# Side-chain swaps in a nanobody against a cupin domain protein

The target was a cupin domain protein from Candidatus Methanofastidiosa.

Target sequence: MPFKNLKDIEEKVIYPGYKAKFIHSENITLAHWTIEEGSSFPEHFHENEQILSVLEGKLELRIGDKTKILKQGEAAIIPPYIAHSGKAIKKTNAIDVFYPLRRDYF

Starting nanobody, numbered sequentially along the chain: QVQLQESGGGLVQAGGSLRLSCAASGNFSPDDVMGWYRQAPGKEREFVAGIGIVGIGYADSVKGRFTISRDNAKNTVYLQMNSLKPEDTAVYYCAATNERRVKLYWGQGTQVTVSS

Predicted starting complex, target first:
């Protein structure tokens, strides 16, 4: 069924304060994040290229040696294998796109 | 916990080759993503090469000269470094992230010195 409704998708807690609903295609994972104010995600990397787009709130991202607070309408590109971490300055809704699939989120 | 131990560093003439090894122990999985970073004096740590479930990636500065590979039977990742340049001089760190991708582990580092 090619059509998806977020209401039908289970929300998963990935790390304290970081919840997401996932849509997996053949090649891509899309994540709808809800991130609690003040929540930090530890530094990590993965083989997947990632695009993170902030829909609402404020999310501080460190990517390699660069840091920026992203707000509504702002996005970041995280290349494969580049270490990154995040902190929600305000409660944040964001979309992540990953290529290839994030099988660890299945 | 994953523990990482690098070996194979040393002094080599420009144009030479070295092979670095990183042995992983503890709760290691073939699904773990592993890679190599390096840090030269006075510089930030930078990505060199990575290997995941389906893909391999290289920094532009090492493409064509370095090759990453993995031996899952030995839980070991290798970095074959060919055509070495003085600019490759750095401490090389093995890195791994667990299967859940929520924690990053670093080795102690191994020094690579490339002389003119």
């Amino acid at each position: 069924m090619p059509f998806k409704n977020l209401k039908d998708i289970e929300e998963k807690v990935i790390y304290p304060g970081y919840k997401a609903k996932f849509i997996h295609s053949e090649n891509i994972t899309l994540a709808h994040w809800t991130i609690e104010e003040g929540s930090s995600f530890p530094e990590h990397f993965h083989e997947n290229e990632q695009i993170l787009s902030v829909l609402e709130g404020k999310l501080e991202l460190r990517i390699g040696d660069k840091t920026k607070i992203l707000k509504q309408g702002e996005a970041a590109i995280i290349p494969p294998y580049i270490a990154h971490s995040g902190k929600a300055i305000k409660k944040t809704n964001a979309i992540d796109v990953f290529y290839p699939l994030r099988r660890d989120y299945f | 916990q994953v523990q990482l131990q690098e070996s194979g560093g040393g002094l080599v003439q420009a144009g030479g080759s070295l092979r670095l090894s990183c042995a992983a122990s503890g709760n290691f999985s073939p699904d773990d993503v592993m890679g190599w970073y390096r840090q030269a004096p006075g510089k930030e740590r930078e990505f060199v090469a990575g290997i995941g479930i389906v893909g391999i990636g290289y920094a532009d500065s090492v493409k064509g000269r370095f090759t990453i590979s993995r031996d899952n039977a030995k839980n070991t990742v290798y970095l074959q470094m060919n055509s070495l340049k003085p600019e490759d001089t750095a401490v090389y760190y093995c890195a791994a992230t667990n299967e859940r991708r929520v924690k990053l582990y670093w080795g102690q580092g191994t020094q690579v010195t490339v002389s003119s």

All structures and binding effects described here were computed, and none was measured.

## Variant 1: V54I and R100E

Swapping V54I in CDR2 and R100E in CDR3 left predicted binding about the same. I54 kept valine's backbone hydrogen bond to target E47 and added packing against target E47 and P100, while binder position 100 lost a faint contact with target D104. The extra packing brought no net gain, and the starting design remained the template.

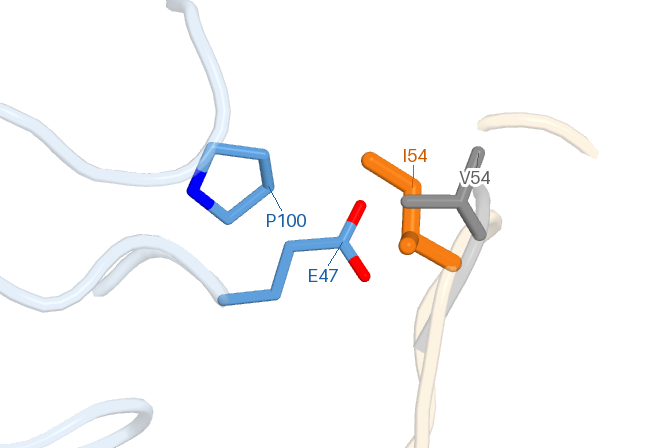
V54I beside target E47 and P100, with the old side chain in gray, the new one in orange and target residues in blue. In every panel, a dashed line is a polar contact in that particular model; a bond that most other predictions lack is treated as absent in the text.

## Variant 2: K103D

K103D, in CDR3, was predicted to be tolerated. The lysine had only grazed target E43, and the aspartate made no lasting contact, which probably explains why reversing the charge mattered so little. A few contacts shifted elsewhere, and the swap was not kept.

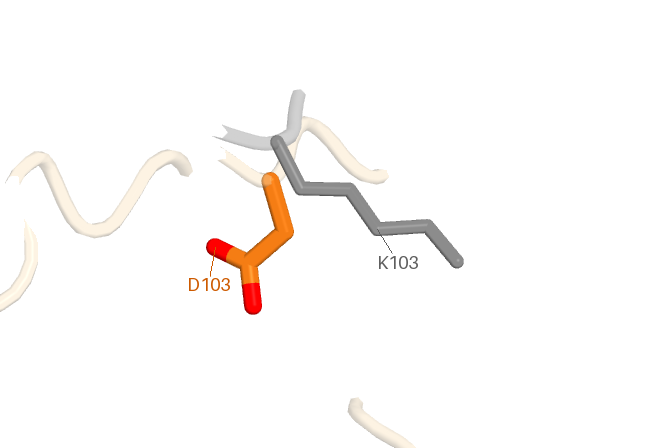
K103D, with no target residue near enough to be drawn.

## Variant 3: I53P and R100E

With I53P in CDR2 and R100E in CDR3, the design came out behind in the prediction. It could not be placed reliably on the target. The backbone of I53 had hydrogen-bonded to target E47, and proline, which lacks an amide hydrogen and restricts the backbone, may have disturbed that arrangement. R100E had been tolerated in variant 1, making proline the likelier cause.

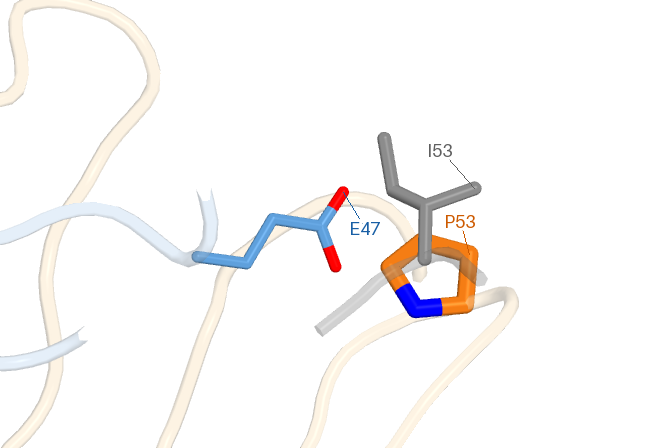
I53P near target E47, with the variant laid onto the template's pose.

## Variant 4: G57K and E99A

Pairing G57K in CDR2 with E99A in CDR3 made little difference to the modelled interaction. K57 lay against target P80 and Y81, where glycine had hardly reached Y81, and A99 gave up a marginal contact with target D104. Meanwhile, binder Y37 lost its hydrogen bond to target A83, and binder F47 left target I82. Gains and losses may have cancelled, and the template stayed.

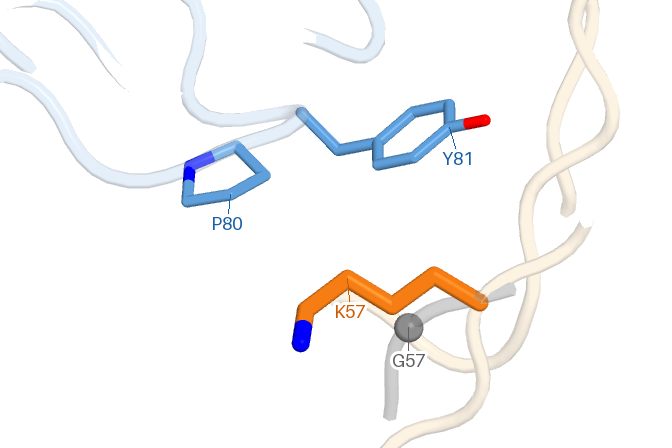
G57K with target P80 and Y81.

## Variant 5: R101N and L104F

Together, the CDR3 swaps R101N and L104F were predicted to weaken binding. R101 had rested against target H46, R102 and D104, and L104 against target E43, H44 and F45. No dependable pose emerged for the variant. A rigid phenyl ring may fit poorly in the leucine's place, but neither swap was tested alone.

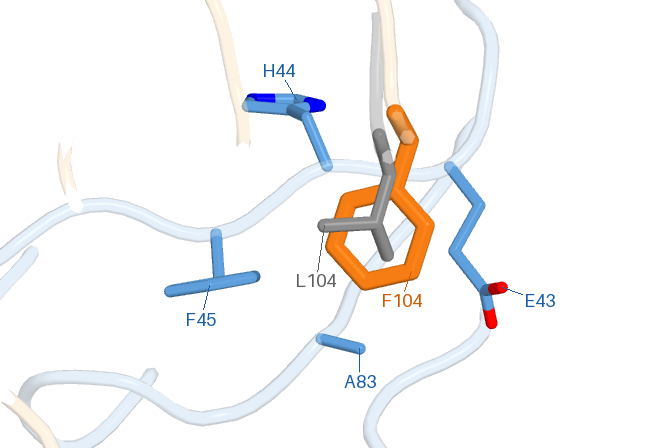
L104F among target E43, H44, F45 and A83.

## Variant 6: G50L and I51Y

The modelled interaction became far weaker with G50L and I51Y in CDR2. Both original residues had only brushed target Y81, and the variant's placement was too uncertain to assign contacts. Light contact need not mean spare room: the larger side chains may have crowded the interface or distorted the loop.

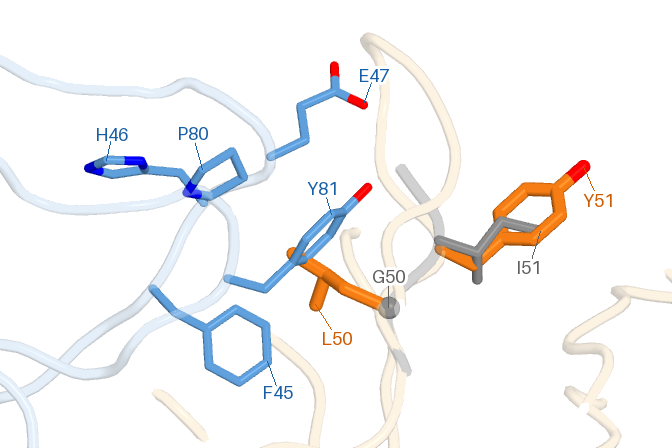
G50L and I51Y laid onto the template's pose, with target F45, H46, E47, P80 and Y81.

## Variant 7: I53A and V54Y

The CDR2 pair I53A and V54Y came out level with the template in the prediction and was not adopted. Both positions kept their backbone hydrogen bonds to target E47. Y54 also packed against target E47 and R103 and hydrogen-bonded to the latter, without net benefit. The tolerance of alanine suggested that binder position 53 worked mainly through its backbone.

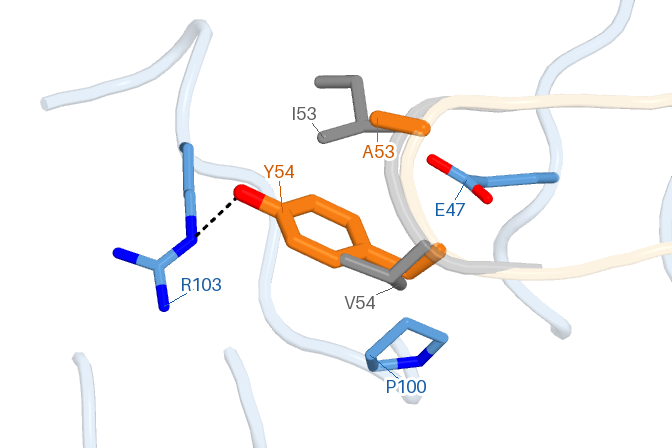
V54Y and I53A with target E47, P100 and R103.

## Variant 8: V54T and I56T

V54T and I56T, both in CDR2, were predicted to strengthen binding, and this variant became the template. Threonine resembles valine in shape but carries a hydroxyl suited to a carboxylate. T54 kept the backbone hydrogen bond to target E47 and added one from its side chain, although binder G55 lost its own bond to that glutamate. Binder position 56 only skimmed target Y81 before and after, so T54 seemed the likelier contributor, though it was not isolated.

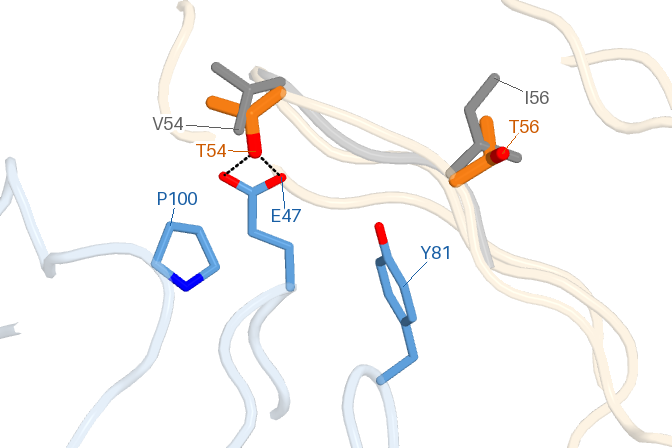
V54T and I56T with target E47, Y81 and P100.

## Variant 9: D31H and T54S

D31H in CDR1 and T54S in CDR2 were predicted to be tolerated, leaving the template unchanged. Neither residue at binder position 31 held a contact with the target. S54 preserved both the backbone and side-chain hydrogen bonds to target E47, consistent with a small hydroxyl-bearing residue being what mattered there.

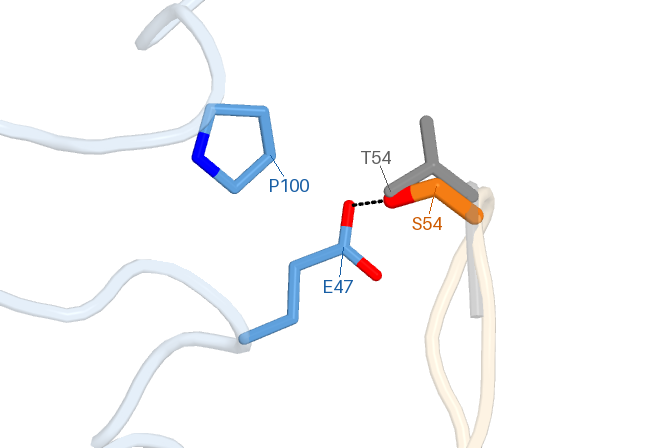
T54S beside target E47 and P100.

## Variant 10: R101T and V102N

The design with R101T and V102N in CDR3 came out ahead in the prediction, and both swaps were carried forward. In the template, R101 no longer had a stable contact, whereas T101 lightly touched target Y15 and P42. V102 had packed against target Y15, F41 and H44; N102 retained only F41, and binder T97 gained packing against target H44. These contacts did not clearly explain the improvement.

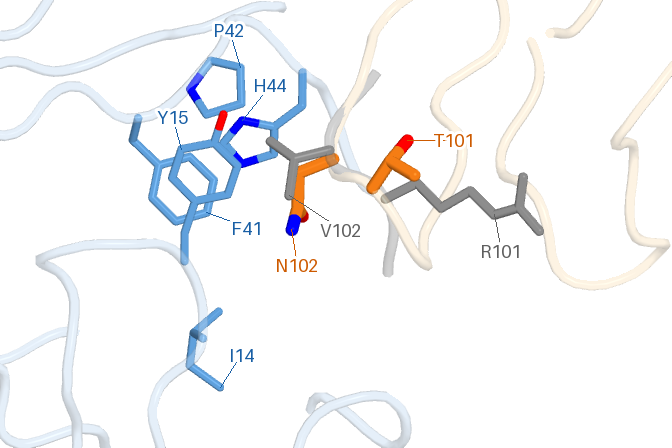
V102N and R101T with target I14, Y15, F41, P42 and H44.

## Variant 11: V33P

V33P alone, in CDR1, made the modelled interaction much stronger and entered the template. Valine had contacted target F45, H46 and Y81, while proline sat against just F45 and H46. Since no contact was added, the benefit may have come from shape and rigidity: proline's ring can fit closely against aromatic side chains while holding the backbone in place.

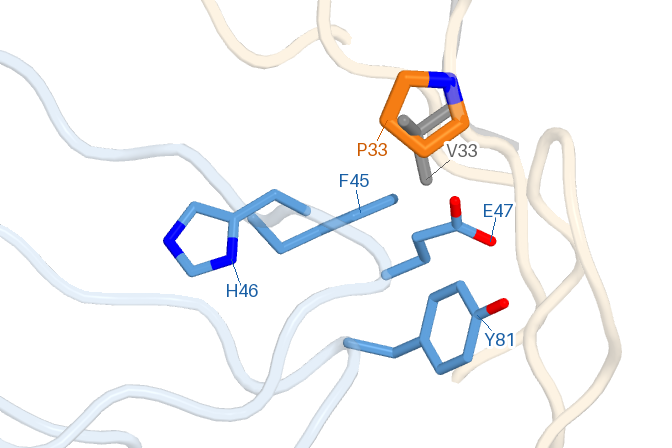
V33P with target F45, H46, E47 and Y81.

## Variant 12: P33S

P33S, at the same CDR1 position, was expected to hurt binding. Serine still touched target F45 and H46 and added a hydrogen bond to the backbone of target E47, while binder Y37 gained packing against target F45. These additions apparently could not replace proline's nonpolar ring and backbone restraint, so P33 stayed.

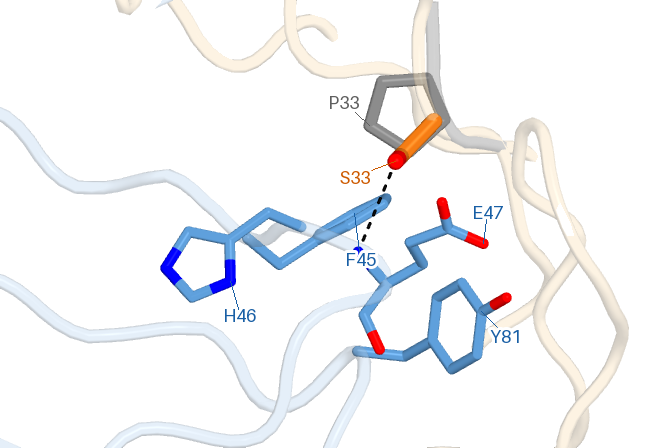
P33S with target F45, H46, E47 and Y81.

## Variant 13: I53V

Predicted binding was essentially unchanged by I53V in CDR2, and the template kept isoleucine. The backbone hydrogen bond to target E47 survived, as it had with alanine. Binder E44 no longer sat close to the similarly charged target D65, but this brought no evident advantage.

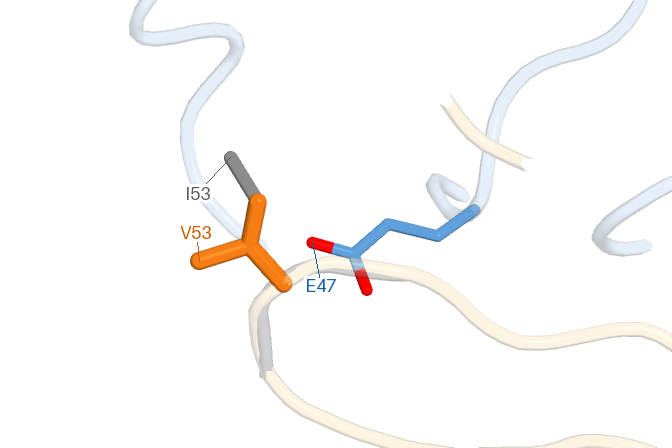
I53V beside target E47.

## Variant 14: P33V and T54V

Restoring the starting valines, through P33V in CDR1 and T54V in CDR2, was predicted to be severely damaging. V33 regained contact with target Y81, while V54 kept only the backbone bond to target E47, losing the side-chain bond and packing. Variant 11 suggested that removing proline accounted for much of the decline; the missing hydroxyl may have added to it.

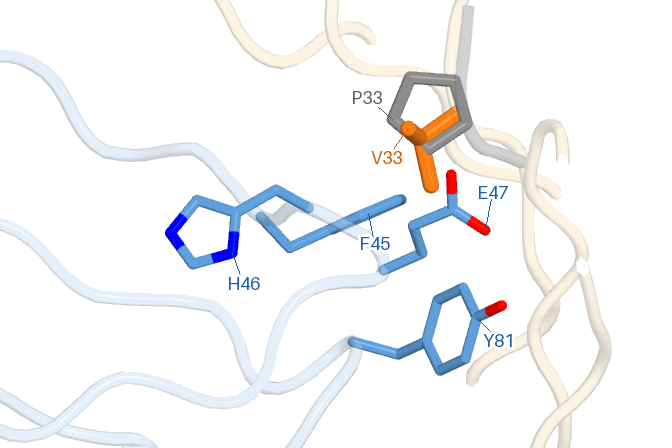
P33V with target F45, H46, E47 and Y81.

## Variant 15: M34P

M34P in CDR1 fell far behind in the prediction. Methionine had made only glancing contact with target F45 and Y81, and proline still grazed F45. The larger change was next door, where binder P33 lost its packing against target F45 and H46. A second consecutive proline probably bent the backbone away from that fit.

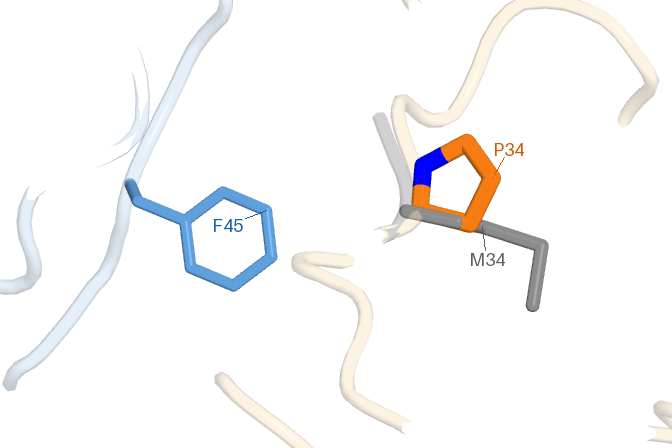
M34P beside target F45.

## Variant 16: G50H and G52Q

The CDR2 swaps G50H and G52Q were predicted to weaken binding sharply. G50 had lain at the edge of target Y81, and the backbone of G52 had hydrogen-bonded to that tyrosine. The variant had no trustworthy pose. As in variant 6, replacing glycine may have removed space or backbone freedom needed near that ring, though the individual effects were unresolved.

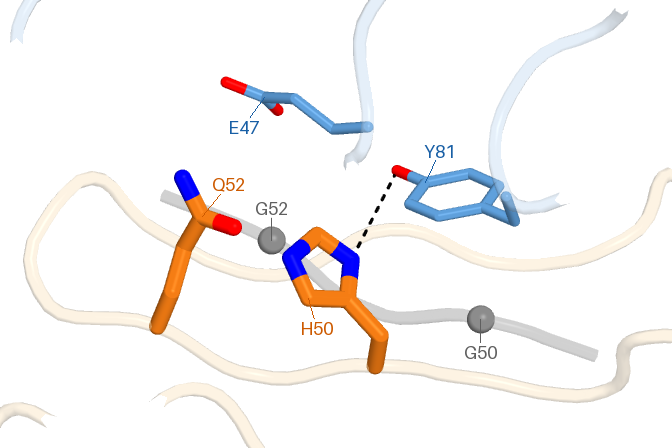
G50H and G52Q with target E47 and Y81.

## Variant 17: T54L and N102Y

With T54L in CDR2 and N102Y in CDR3, the modelled interaction got weaker. N102 had made only light contacts in the template, whereas Y102 packed against target I14, F41 and H44 and hydrogen-bonded to target Y105. L54 reached target P100 but lost the side-chain hydrogen bond to target E47, and binder E99 stopped packing against target D104. Losing the hydroxyl may have outweighed anything the tyrosine offered.

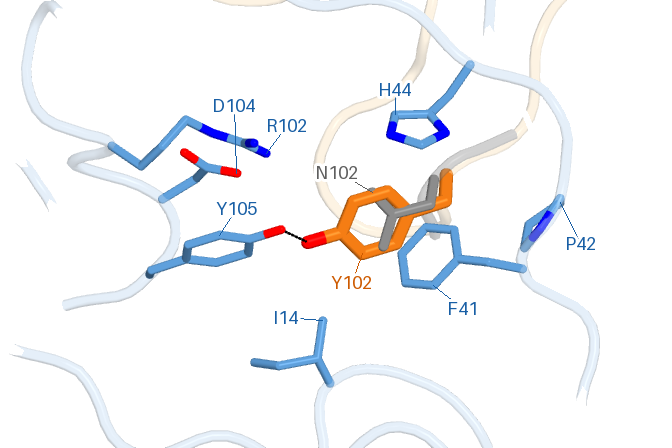
N102Y among target I14, F41, P42, H44, R102, D104 and Y105.

## Variant 18: T54I and G57N

Combining T54I and G57N in CDR2 was expected to hurt binding. Like leucine, I54 traded the side-chain hydrogen bond to target E47 for packing against target P100. N57 settled against target Y81, while binder G55 lost its backbone bond to that residue. Either swap could have contributed, but the result again fitted a preference for a small hydroxyl-bearing residue at binder position 54.

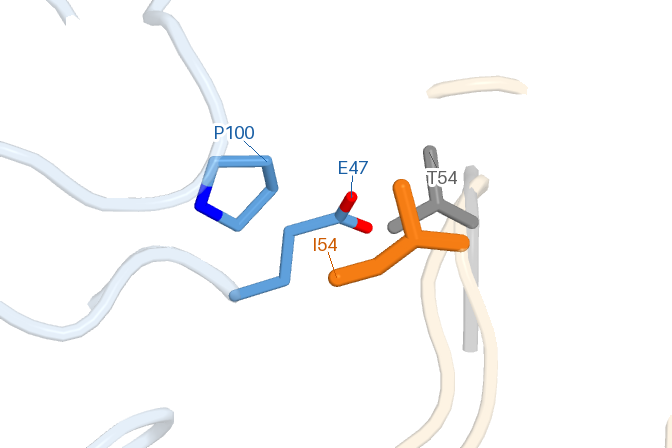
T54I beside target E47 and P100.

## The final design and what the predictions favor

The best design was variant 11, which carried V33P, V54T, I56T, R101T and V102N. It came out far ahead of the starting nanobody in the prediction, with a confidently modelled interface.

Final sequence: QVQLQESGGGLVQAGGSLRLSCAASGNFSPDDPMGWYRQAPGKEREFVAGIGITGTGYADSVKGRFTISRDNAKNTVYLQMNSLKPEDTAVYYCAATNERTNKLYWGQGTQVTVSS

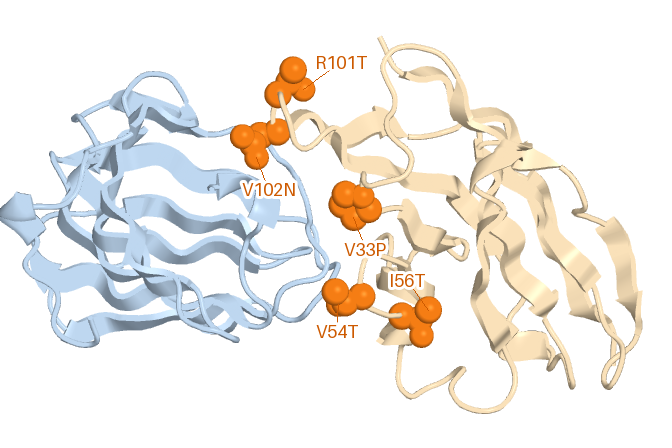
The final complex, with the target in pale blue, the binder in pale orange and side chains that differ from the start as orange spheres.

The predictions favor a binder that engages target F45, H46, E47 and Y81 with compact residues. Against target F45 and H46, they prefer proline at binder position 33 to valine or serine. At target E47, they favor backbone hydrogen bonds from binder positions 53 and 54, plus threonine or serine at 54. Position 53 accepted isoleucine, valine or alanine. Near target Y81, they favor keeping binder G50 and G52.

The framework also took part, although these positions were never varied: binder Y37 hydrogen-bonded to the backbone of target Y81 and A83, and binder F47 lay against target Y81 and I82. In CDR3, binder A95, T97 and L104 covered the target stretch from E43 to F45, and T101 with N102 was favored as a pair.

The predictions argue against proline at binder position 34 and probably 53, and against replacing T54 with a purely hydrophobic residue. They also disfavor added bulk at binder positions 50 to 52 and the combination of R101N with L104F, all tested only in pairs. Extra contacts from larger side chains at binder positions 54, 57 and 102 never came with a net predicted gain.